# Mutating a nanobody against a helical site on a phage DNA binding protein

The target's only histidine lies in a largely helical site, among leucines, arginines and many acidic residues. The target is a DNA binding protein from unclassified Caudoviricetes, possibly a single domain of it, and the binder is a 113-residue nanobody. Structures and outcomes alike came from computational prediction, with no assay behind them.

Target sequence: MSEQTPYPQNRRLADARDDILTVHEFLDWCESQDIVLATPDDRDRLVKISEDTVTLVERSFGIDSAAVEAERRAMLESLRRPA

Starting nanobody: DVQLQASGGGSVQAGGSLRLSCVASQNIFSFRIMGWYRQVPGSQRERVALIAYGSAKYAGSVEGRFTISRDNAKNSIYLQMNNLKPEDSAVYYCRAKGYGTYWGQGTQVTVSS

The two are predicted to dock like this:
């Protein structure tokens, strides 16, 4: 028997919070140095990533940003509507 | 596109208090990381405070004196600055990180001894 906690994506965020913020500090430093994230295209030329860095970092920690948004919306709705 | 408008700066004597406000042009519900930075002419911007993922973090020089807060209903974040010191004098900028990175225009804080 497994018990699913409400809002598991937000729990993963909370558990990884300090590590996620540390990665963002590094990325902010990169930006200040004109260092960007890029991937090669079909011709092996480097192209700046189009993905938002918040989404990218969350994904690297196994967190689905869209699911986080859905859970946060559900949390807010539950506060306005007592069960 | 998100626009951030910072306000609430001004001149105070050392030991005084100010409250900065940053109002977003859109709903801030989706911003994971919001914060305040400051800059003295000739120096790089430094992080003062951030509110992210359910917690707040502060630069050591302001910890215990400054409080960041977030009000999603007013699309705003705030910086309560108590026991101000002359070294807190700077232009203060708010920043939001979510689907993009956005900076507000600065608001001047001047603390005289």
């Amino acid at each position: 028997m497994s018990e699913q906690t409400p809002y598991p994506q937000n729990r993963r965020l909370a558990d990884a919070r300090d590590d996620i913020l540390t990665v963002h500090e590094f990325l902010d430093w990169c930006e200040s140095q004109d260092i960007v994230l890029a991937t090669p295209d079909d011709r092996d030329r480097l192209v700046k990533i189009s993905e938002d860095t918040v989404t990218l970092v969350e994904r690297s920690f196994g967190i689905d940003s869209a699911a986080v948004e859905a859970e946060r919306r559900a949390m807010l709705e539950s506060l306005r509507r007592p069960a | 596109d998100v626009q951030l408008q910072a306000s609430g700066g001004g001149s105070v004597q050392a030991g005084g208090s100010l409250r900065l406000s940053c109002v977003a042009s859109q709903n801030i519900f989706s911003f994971r990381i919001m914060g305040w930075y400051r800059q003295v002419p000739g120096s790089q911007r430094e992080r003062v405070a951030l509110i992210a993922y359910g917690s707040a973090k502060y630069a050591g020089s302001v910890e215990g004196r400054f409080t960041i807060s977030r009000d999603n209903a007013k699309n705003s974040i705030y910086l309560q600055m108590n026991n101000l010191k002359p070294e807190d004098s700077a232009v203060y900028y708010c920043r939001a990180k979510g689907y993009g990175t956005y900076w507000g225009q600065g608001t001047q804080v001047t603390v005289s001894s």

Residues are numbered sequentially along each chain, without an antibody numbering scheme. All mutations were in the binder, and each step was made on, and compared with, the best design so far.

## 1. p.Tyr53Pro + p.Arg95Leu

Predicted association was strongly disfavored, and no reliable bound structure emerged. In CDR2, Tyr53 had rested against target Leu13, Arg17, Ile20 and Leu21 and hydrogen-bonded to Glu58. In CDR3, Arg95 had paired with target Asp28. Either loss could have been responsible.

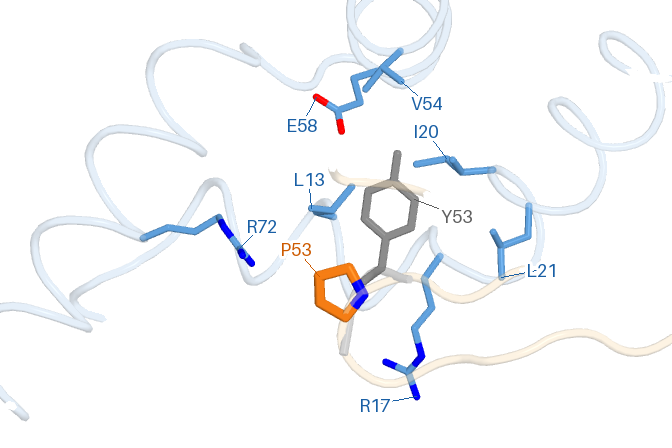
The p.Tyr53Pro site with target Leu13, Arg17, Ile20, Leu21 and Glu58, showing the old side chain in gray, the new in orange and target residues in blue. In every panel, a dashed line is a polar contact in that particular model; a bond that most other predictions lack is treated as absent in the text.

## 2. p.Ser30Asn + p.Phe31Leu + p.Ile33Leu + p.Tyr53Phe

Modelled binding weakened sharply. Phe53, lacking the hydroxyl, lost the bond to target Glu58 and packed only against Leu13. In CDR1, Asn30 gave up serine's hydrogen bond to target Glu69, Leu33 moved from target Leu21 toward Val54, and position 31 made no stable contact either way.

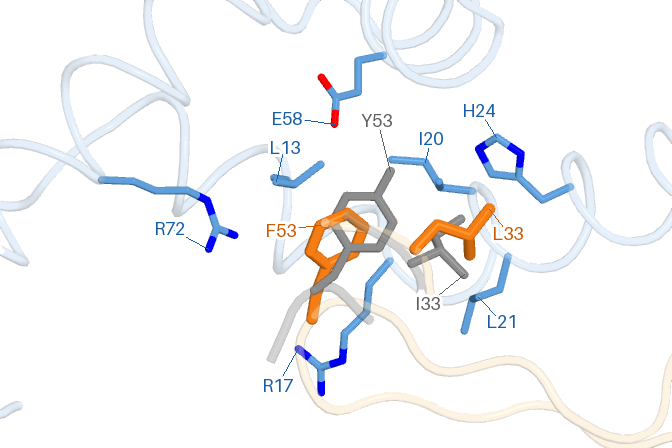
The p.Tyr53Phe and p.Ile33Leu sites with target Leu13, Leu21, His24 and Glu58.

## 3. p.Arg32Ala

This variant was predicted to lose affinity. Arg32 in CDR1 had lain along target Val54 and Val68 while forming salt bridges with Glu58 and Glu69. Alanine only grazed the surface, suggesting that this spot needed length and positive charge.

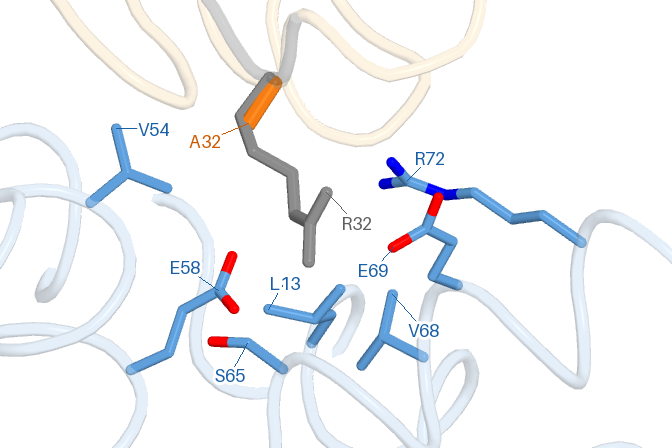
The p.Arg32Ala site with target Val54, Glu58, Val68 and Glu69.

## 4. p.Leu50Ile

The prediction showed neither gain nor loss, and leucine stayed. Isoleucine loosened the CDR2 contact with target Leu21, so close packing there seemed to matter little.

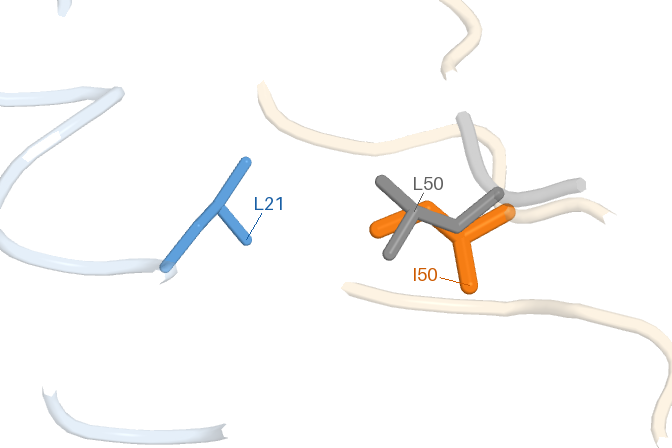
The p.Leu50Ile site with target Leu21.

## 5. p.Arg32Ser + p.Ile33Gly + p.Tyr53Glu + p.Tyr99Glu

Computed affinity fell steeply, and the binder could not be placed with confidence. The mutations stripped away the side chains that had engaged target Leu21, His24 and Glu58. They also added carboxylates facing an acidic surface, which probably compounded the loss.

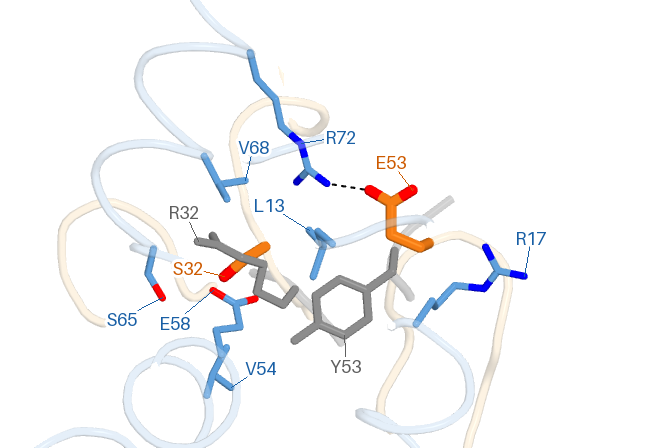
The p.Arg32Ser and p.Tyr53Glu sites with target Leu13, Arg17, Val54 and Glu58.

## 6. p.Gly98Asp

Association was disfavored in the model. Like glycine, Asp98 in CDR3 only brushed target Asp52 and Val54, but binder Arg32 lost its salt bridge to target Glu69, and packing against Leu21 diminished. A negative charge near target Asp52 may have displaced the loop.

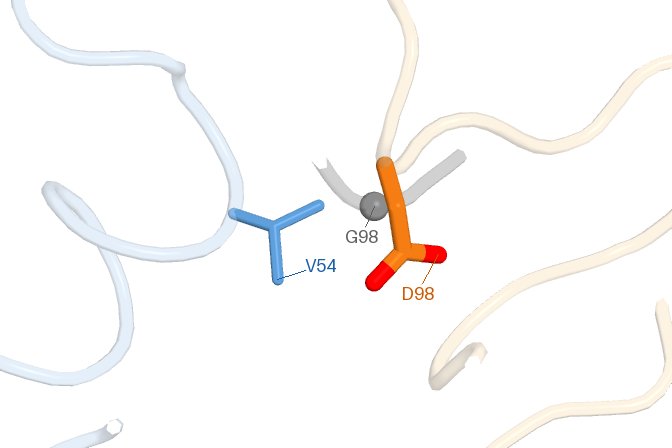
The p.Gly98Asp site with target Val54.

## 7. p.Thr101Asp

Predicted binding improved, and this variant became the best design so far. Its local contacts did not explain the gain: Thr101 in CDR3 had no stable partner, and aspartate approached the like-charged target Glu31. The benefit may have been indirect, since binder Arg47 gained a salt bridge to target Asp28 and binder Tyr99 reached target Ser65 and Ala66.

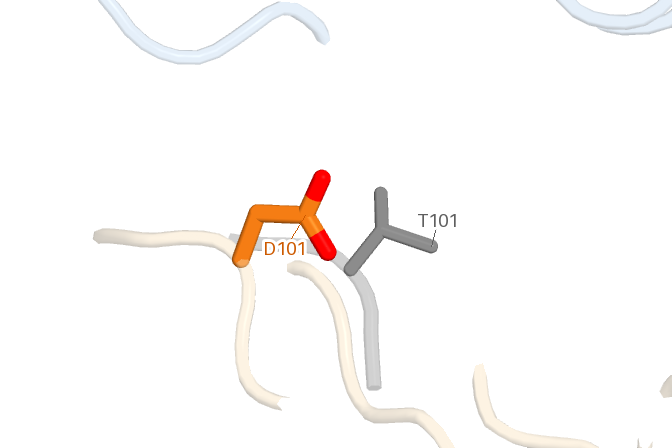
The p.Thr101Asp site, with no target residue near enough to be drawn.

## 8. p.Gly98Met

Expected affinity was about unchanged, and the mutation was not retained. Methionine added packing against target Val54, while binder Tyr99 left target Ser65 and Ala66 for Asp52 and Thr55. These changes may have offset each other.

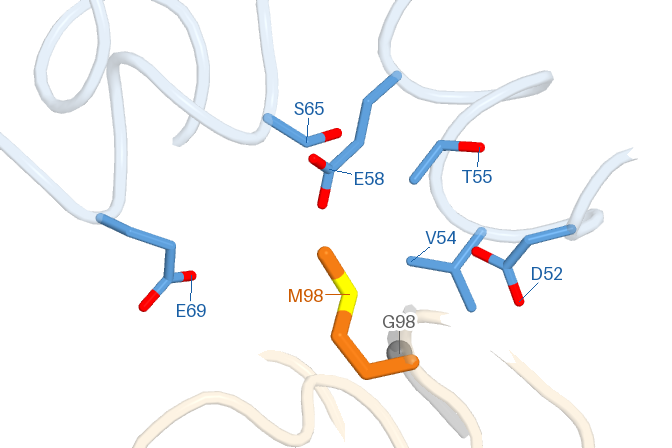
The p.Gly98Met site with target Asp52, Val54, Thr55 and Ser65.

## 9. p.Ser55Gly + p.Gly98Asn + p.Tyr99Arg + p.Gly100Arg

This variant was set aside, with far weaker predicted binding and no dependable bound structure. Ser55 had hydrogen-bonded to target Arg17, and Tyr99 to the backbone of target Ser65 and Ala66. Although arginines might suit the acidic surroundings, replacing both glycines may have prevented CDR3 from fitting.

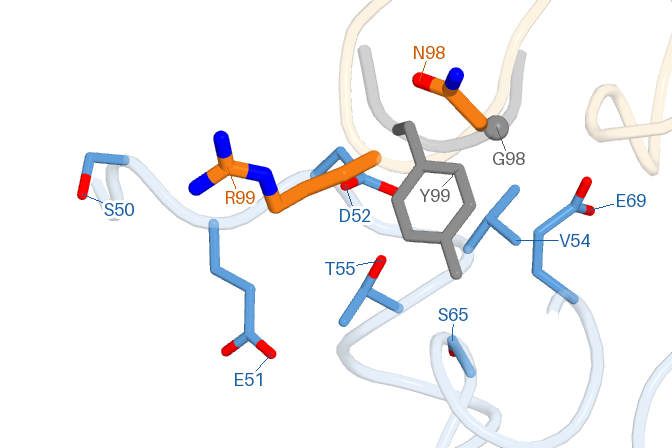
The p.Tyr99Arg and p.Gly98Asn sites, laid onto the earlier design's pose, with target Asp52, Val54, Ser65 and Glu69.

## 10. p.Leu50His + p.Tyr99Ser

Computed affinity increased, and both mutations were carried forward. His50 placed a polar ring loosely beside target Glu25 and Asp28, plausibly a better match than leucine. Ser99 surrendered tyrosine's bonds to target Ser65 and Ala66, while binder Arg32 regained packing against target Glu58. Neither mutation could be credited alone.

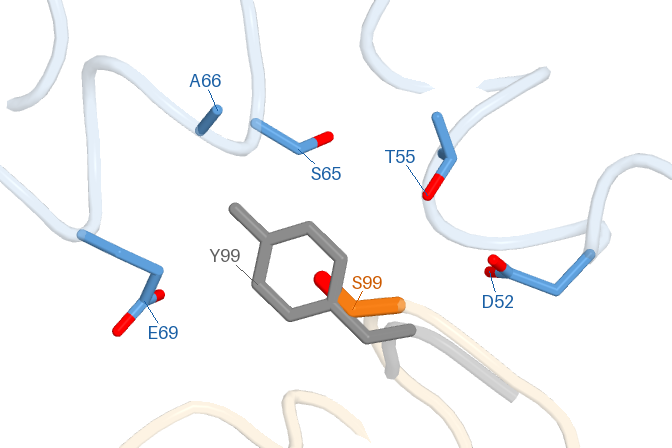
The p.Tyr99Ser site with target Asp52, Thr55, Ser65 and Ala66.

## 11. p.Ile33Asn

Predicted association was less favorable. Ile33 had packed against target His24 and Val54, whereas asparagine kept only Val54. Binder Arg32 and Tyr53 also stopped packing against target Glu58, suggesting that the nonpolar isoleucine helped seat its neighbors.

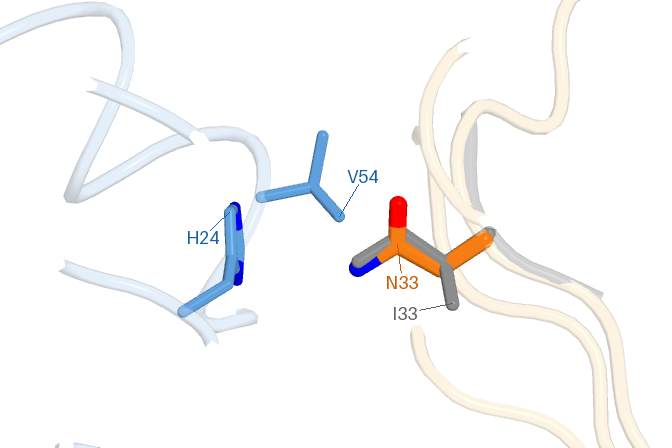
The p.Ile33Asn site with target His24 and Val54.

## 12. p.Arg32Lys + p.Ile33Trp + p.Ala52Leu + p.Gly98Asn

Modelled binding became much weaker. Lys32 kept the salt bridge to target Glu58 but not to Glu69, and the bulky Trp33 lost target His24. New contacts from Leu52 to target Leu21 and His24, and from Asn98 to target Glu69, evidently did not compensate.

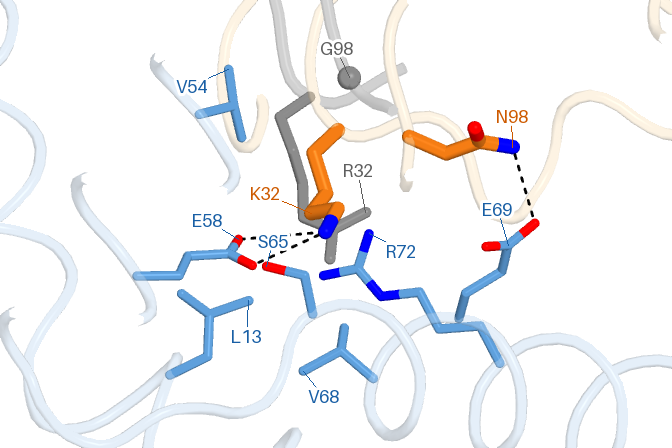
The p.Arg32Lys and p.Gly98Asn sites with target Val54, Glu58, Val68 and Glu69.

## 13. p.Lys97Val + p.Gly98Asn

The variant was expected to lose affinity. Val97 packed against target Val54 and Asn98 against target Glu69, both closer contacts than before. However, CDR3 lost a positive charge near target Asp28, and binder Arg47 lost its salt bridge to target Glu25, which may have outweighed the packing.

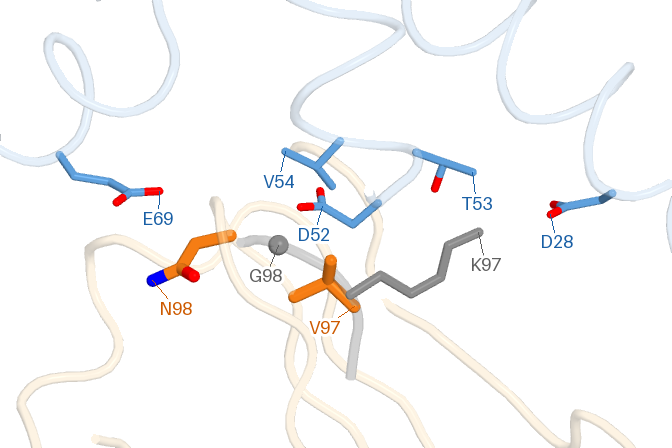
The p.Gly98Asn and p.Lys97Val sites with target Asp28, Val54 and Glu69.

## 14. p.Ser55Thr

Modelled binding was no better and no worse, so serine remained. Threonine turned a glancing CDR2 contact with target Arg17 into a hydrogen bond, apparently worth little by itself.

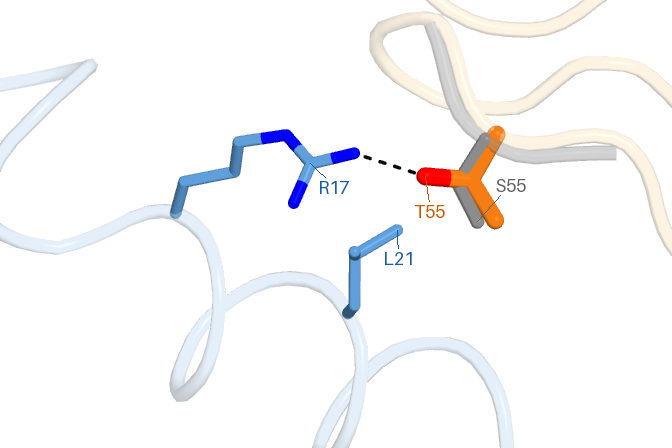
The p.Ser55Thr site with target Arg17 and Leu21.

## 15. p.Phe29Trp + p.His50Gly + p.Tyr53Met + p.Ser99Asn

Computed affinity dropped sharply, and the binder shifted on the target. Of tyrosine's partners, Met53 retained only target Leu13. Trp29 kept target Leu76 but exchanged packing against Arg72 for a backbone hydrogen bond, while Gly50 and Asn99 made little or no contact. Losing the tyrosine ring may have allowed the shift.

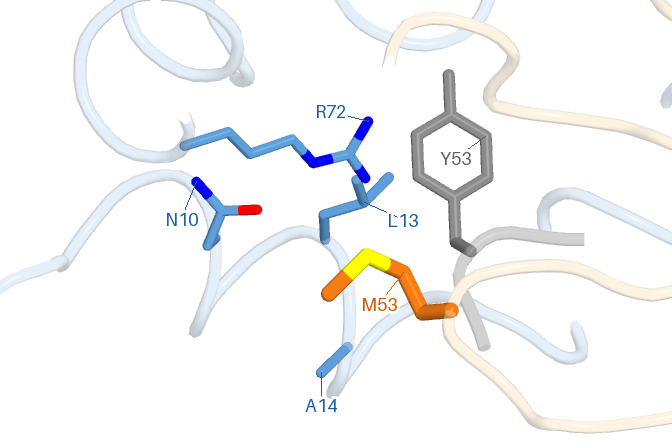
The p.Tyr53Met site, with the old binder laid onto the new pose, beside target Asn10, Leu13, Ala14 and Arg72.

## 16. p.Tyr53Gln + p.Lys97Tyr

Association was heavily disfavored in the prediction. Gln53 touched only target Arg17, abandoning Leu13, Ile20, Leu21 and Glu58. Tyr97 packed against target His24 and Val54 but removed a positive charge near Asp28. A polar amide was probably a poor substitute for a ring on the nonpolar patch.

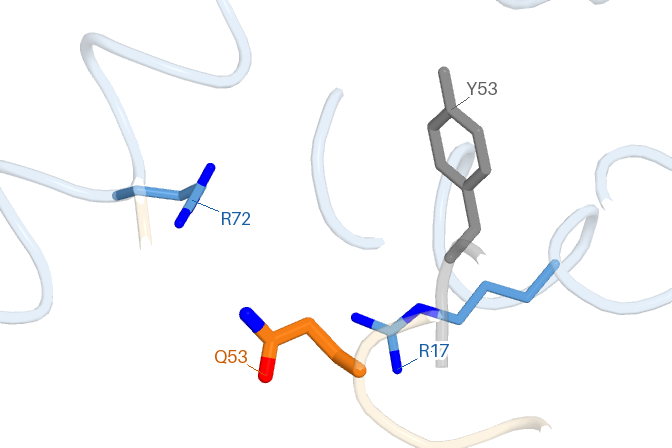
The p.Tyr53Gln site, with the old binder laid onto the new pose, beside target Arg17 and Arg72.

## 17. p.Ser30Tyr + p.Ser55Thr + p.Lys97Arg + p.Gly98Met

Predicted binding improved, and all four mutations were carried forward. Where serine had touched only target Glu69, Tyr30 also spread across Arg72, Arg73 and Leu76. Arg97 formed a salt bridge with target Asp28, which lysine had only skirted. Thr55 bonded to target Arg17, and Met98 packed against target Glu69. These last two mutations had been neutral singly in earlier designs, pointing to Tyr30 or Arg97, though neither was isolated.

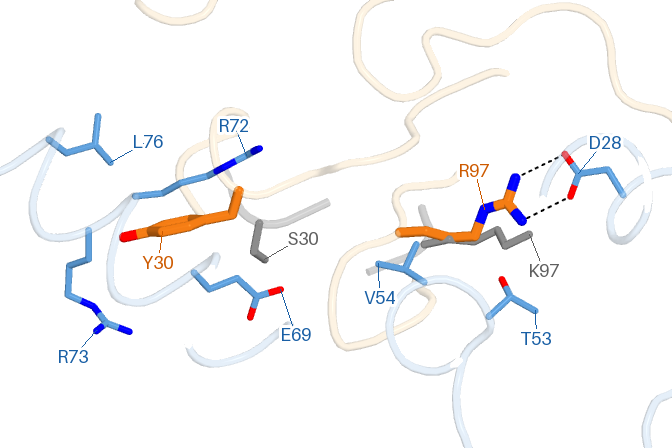
The p.Ser30Tyr and p.Lys97Arg sites with target Asp28, Glu69, Arg72, Arg73 and Leu76.

## 18. p.Ser99Ile + p.Asp101Asn

This variant was predicted to lose affinity. Ser99 had come to hydrogen-bond with target Glu69, and isoleucine replaced that bonding with packing against Ser65 and Glu69. Asn101 lost aspartate's faint contact with target Asp52 and removed the charge introduced in step 7. Either mutation could have contributed.

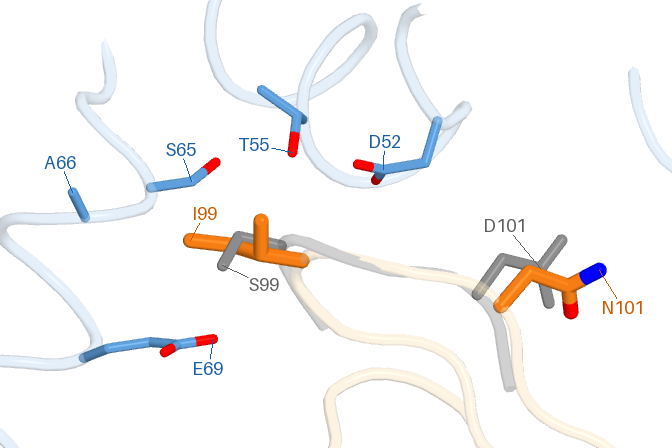
The p.Ser99Ile and p.Asp101Asn sites with target Asp52, Ser65 and Glu69.

## 19. p.Ile33Val + p.Thr55Leu + p.Lys57Arg + p.Ser99Tyr

Modelled binding was weaker, and the variant was dropped. In CDR2, Arg57 gained salt bridges to target Asp18 and Glu25, and Leu55 traded its bond to target Arg17 for broader packing. However, the shorter Val33 lost target Val54, Tyr99 left target Glu69 for Asp52, and CDR1 loosened from target Arg72, Met75 and Leu76. Those losses probably dominated.

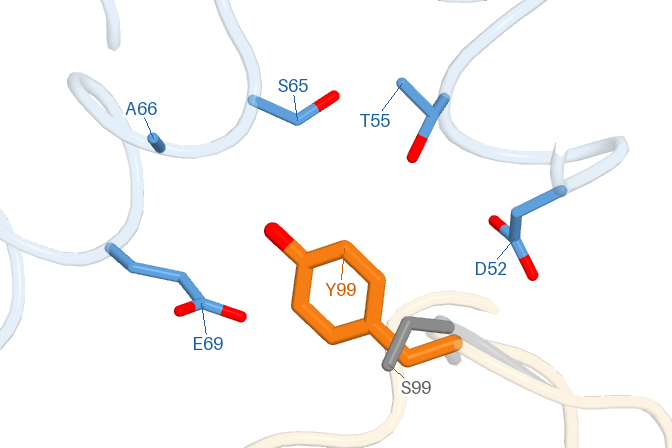
The p.Ser99Tyr site, with the old binder laid onto the new pose, beside target Asp52, Thr55, Ser65 and Glu69.

## The final design and the target's preferences

The best design overall came from step 17 and carried p.Ser30Tyr + p.Leu50His + p.Ser55Thr + p.Lys97Arg + p.Gly98Met + p.Tyr99Ser + p.Thr101Asp. It was predicted to bind far better than the start, with a confidently modelled interface.

Final nanobody: DVQLQASGGGSVQAGGSLRLSCVASQNIFYFRIMGWYRQVPGSQRERVAHIAYGTAKYAGSVEGRFTISRDNAKNSIYLQMNNLKPEDSAVYYCRARMSGDYWGQGTQVTVSS

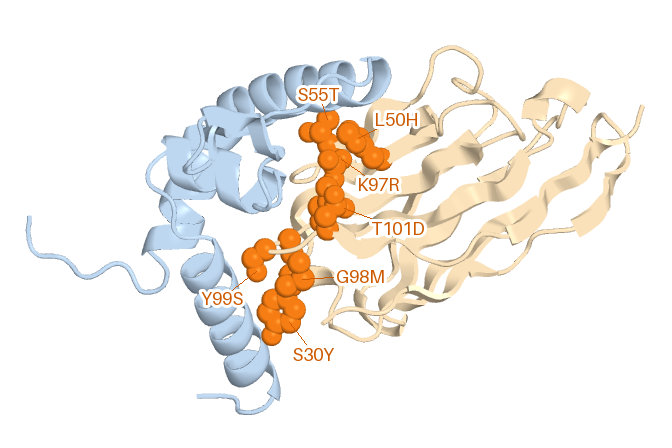
The final complex, with the target in pale blue, the binder in pale orange and side chains differing from the start as orange spheres.

The predictions favored a long, basic Arg32 bridging target Glu58 and Glu69, and a nonpolar Ile33 against target His24 and Val54. Each was supported by a single mutation. They also favored Tyr53, with its ring on target Leu13, Ile20 and Leu21 and its hydroxyl toward Glu58. Every variant lacking it fared far worse, although all carried other mutations.

Around this core, the favored design set aromatic Phe29 and Tyr30 against the target helix bearing Arg72 and Leu76, and Arg47, Arg95 and Arg97 against target Glu25, Asp28 and Glu31. Polar His50 and Ser99 were favored together, as was Asp101 alone, for reasons that remained unclear. Conservative changes at binder positions 50 and 55 made little difference.

The predictions argued against truncating binder Arg32, making position 33 polar, replacing Tyr53 or placing an acid at position 98. New contacts elsewhere did not rescue variants that disturbed the core at positions 32, 33 and 53.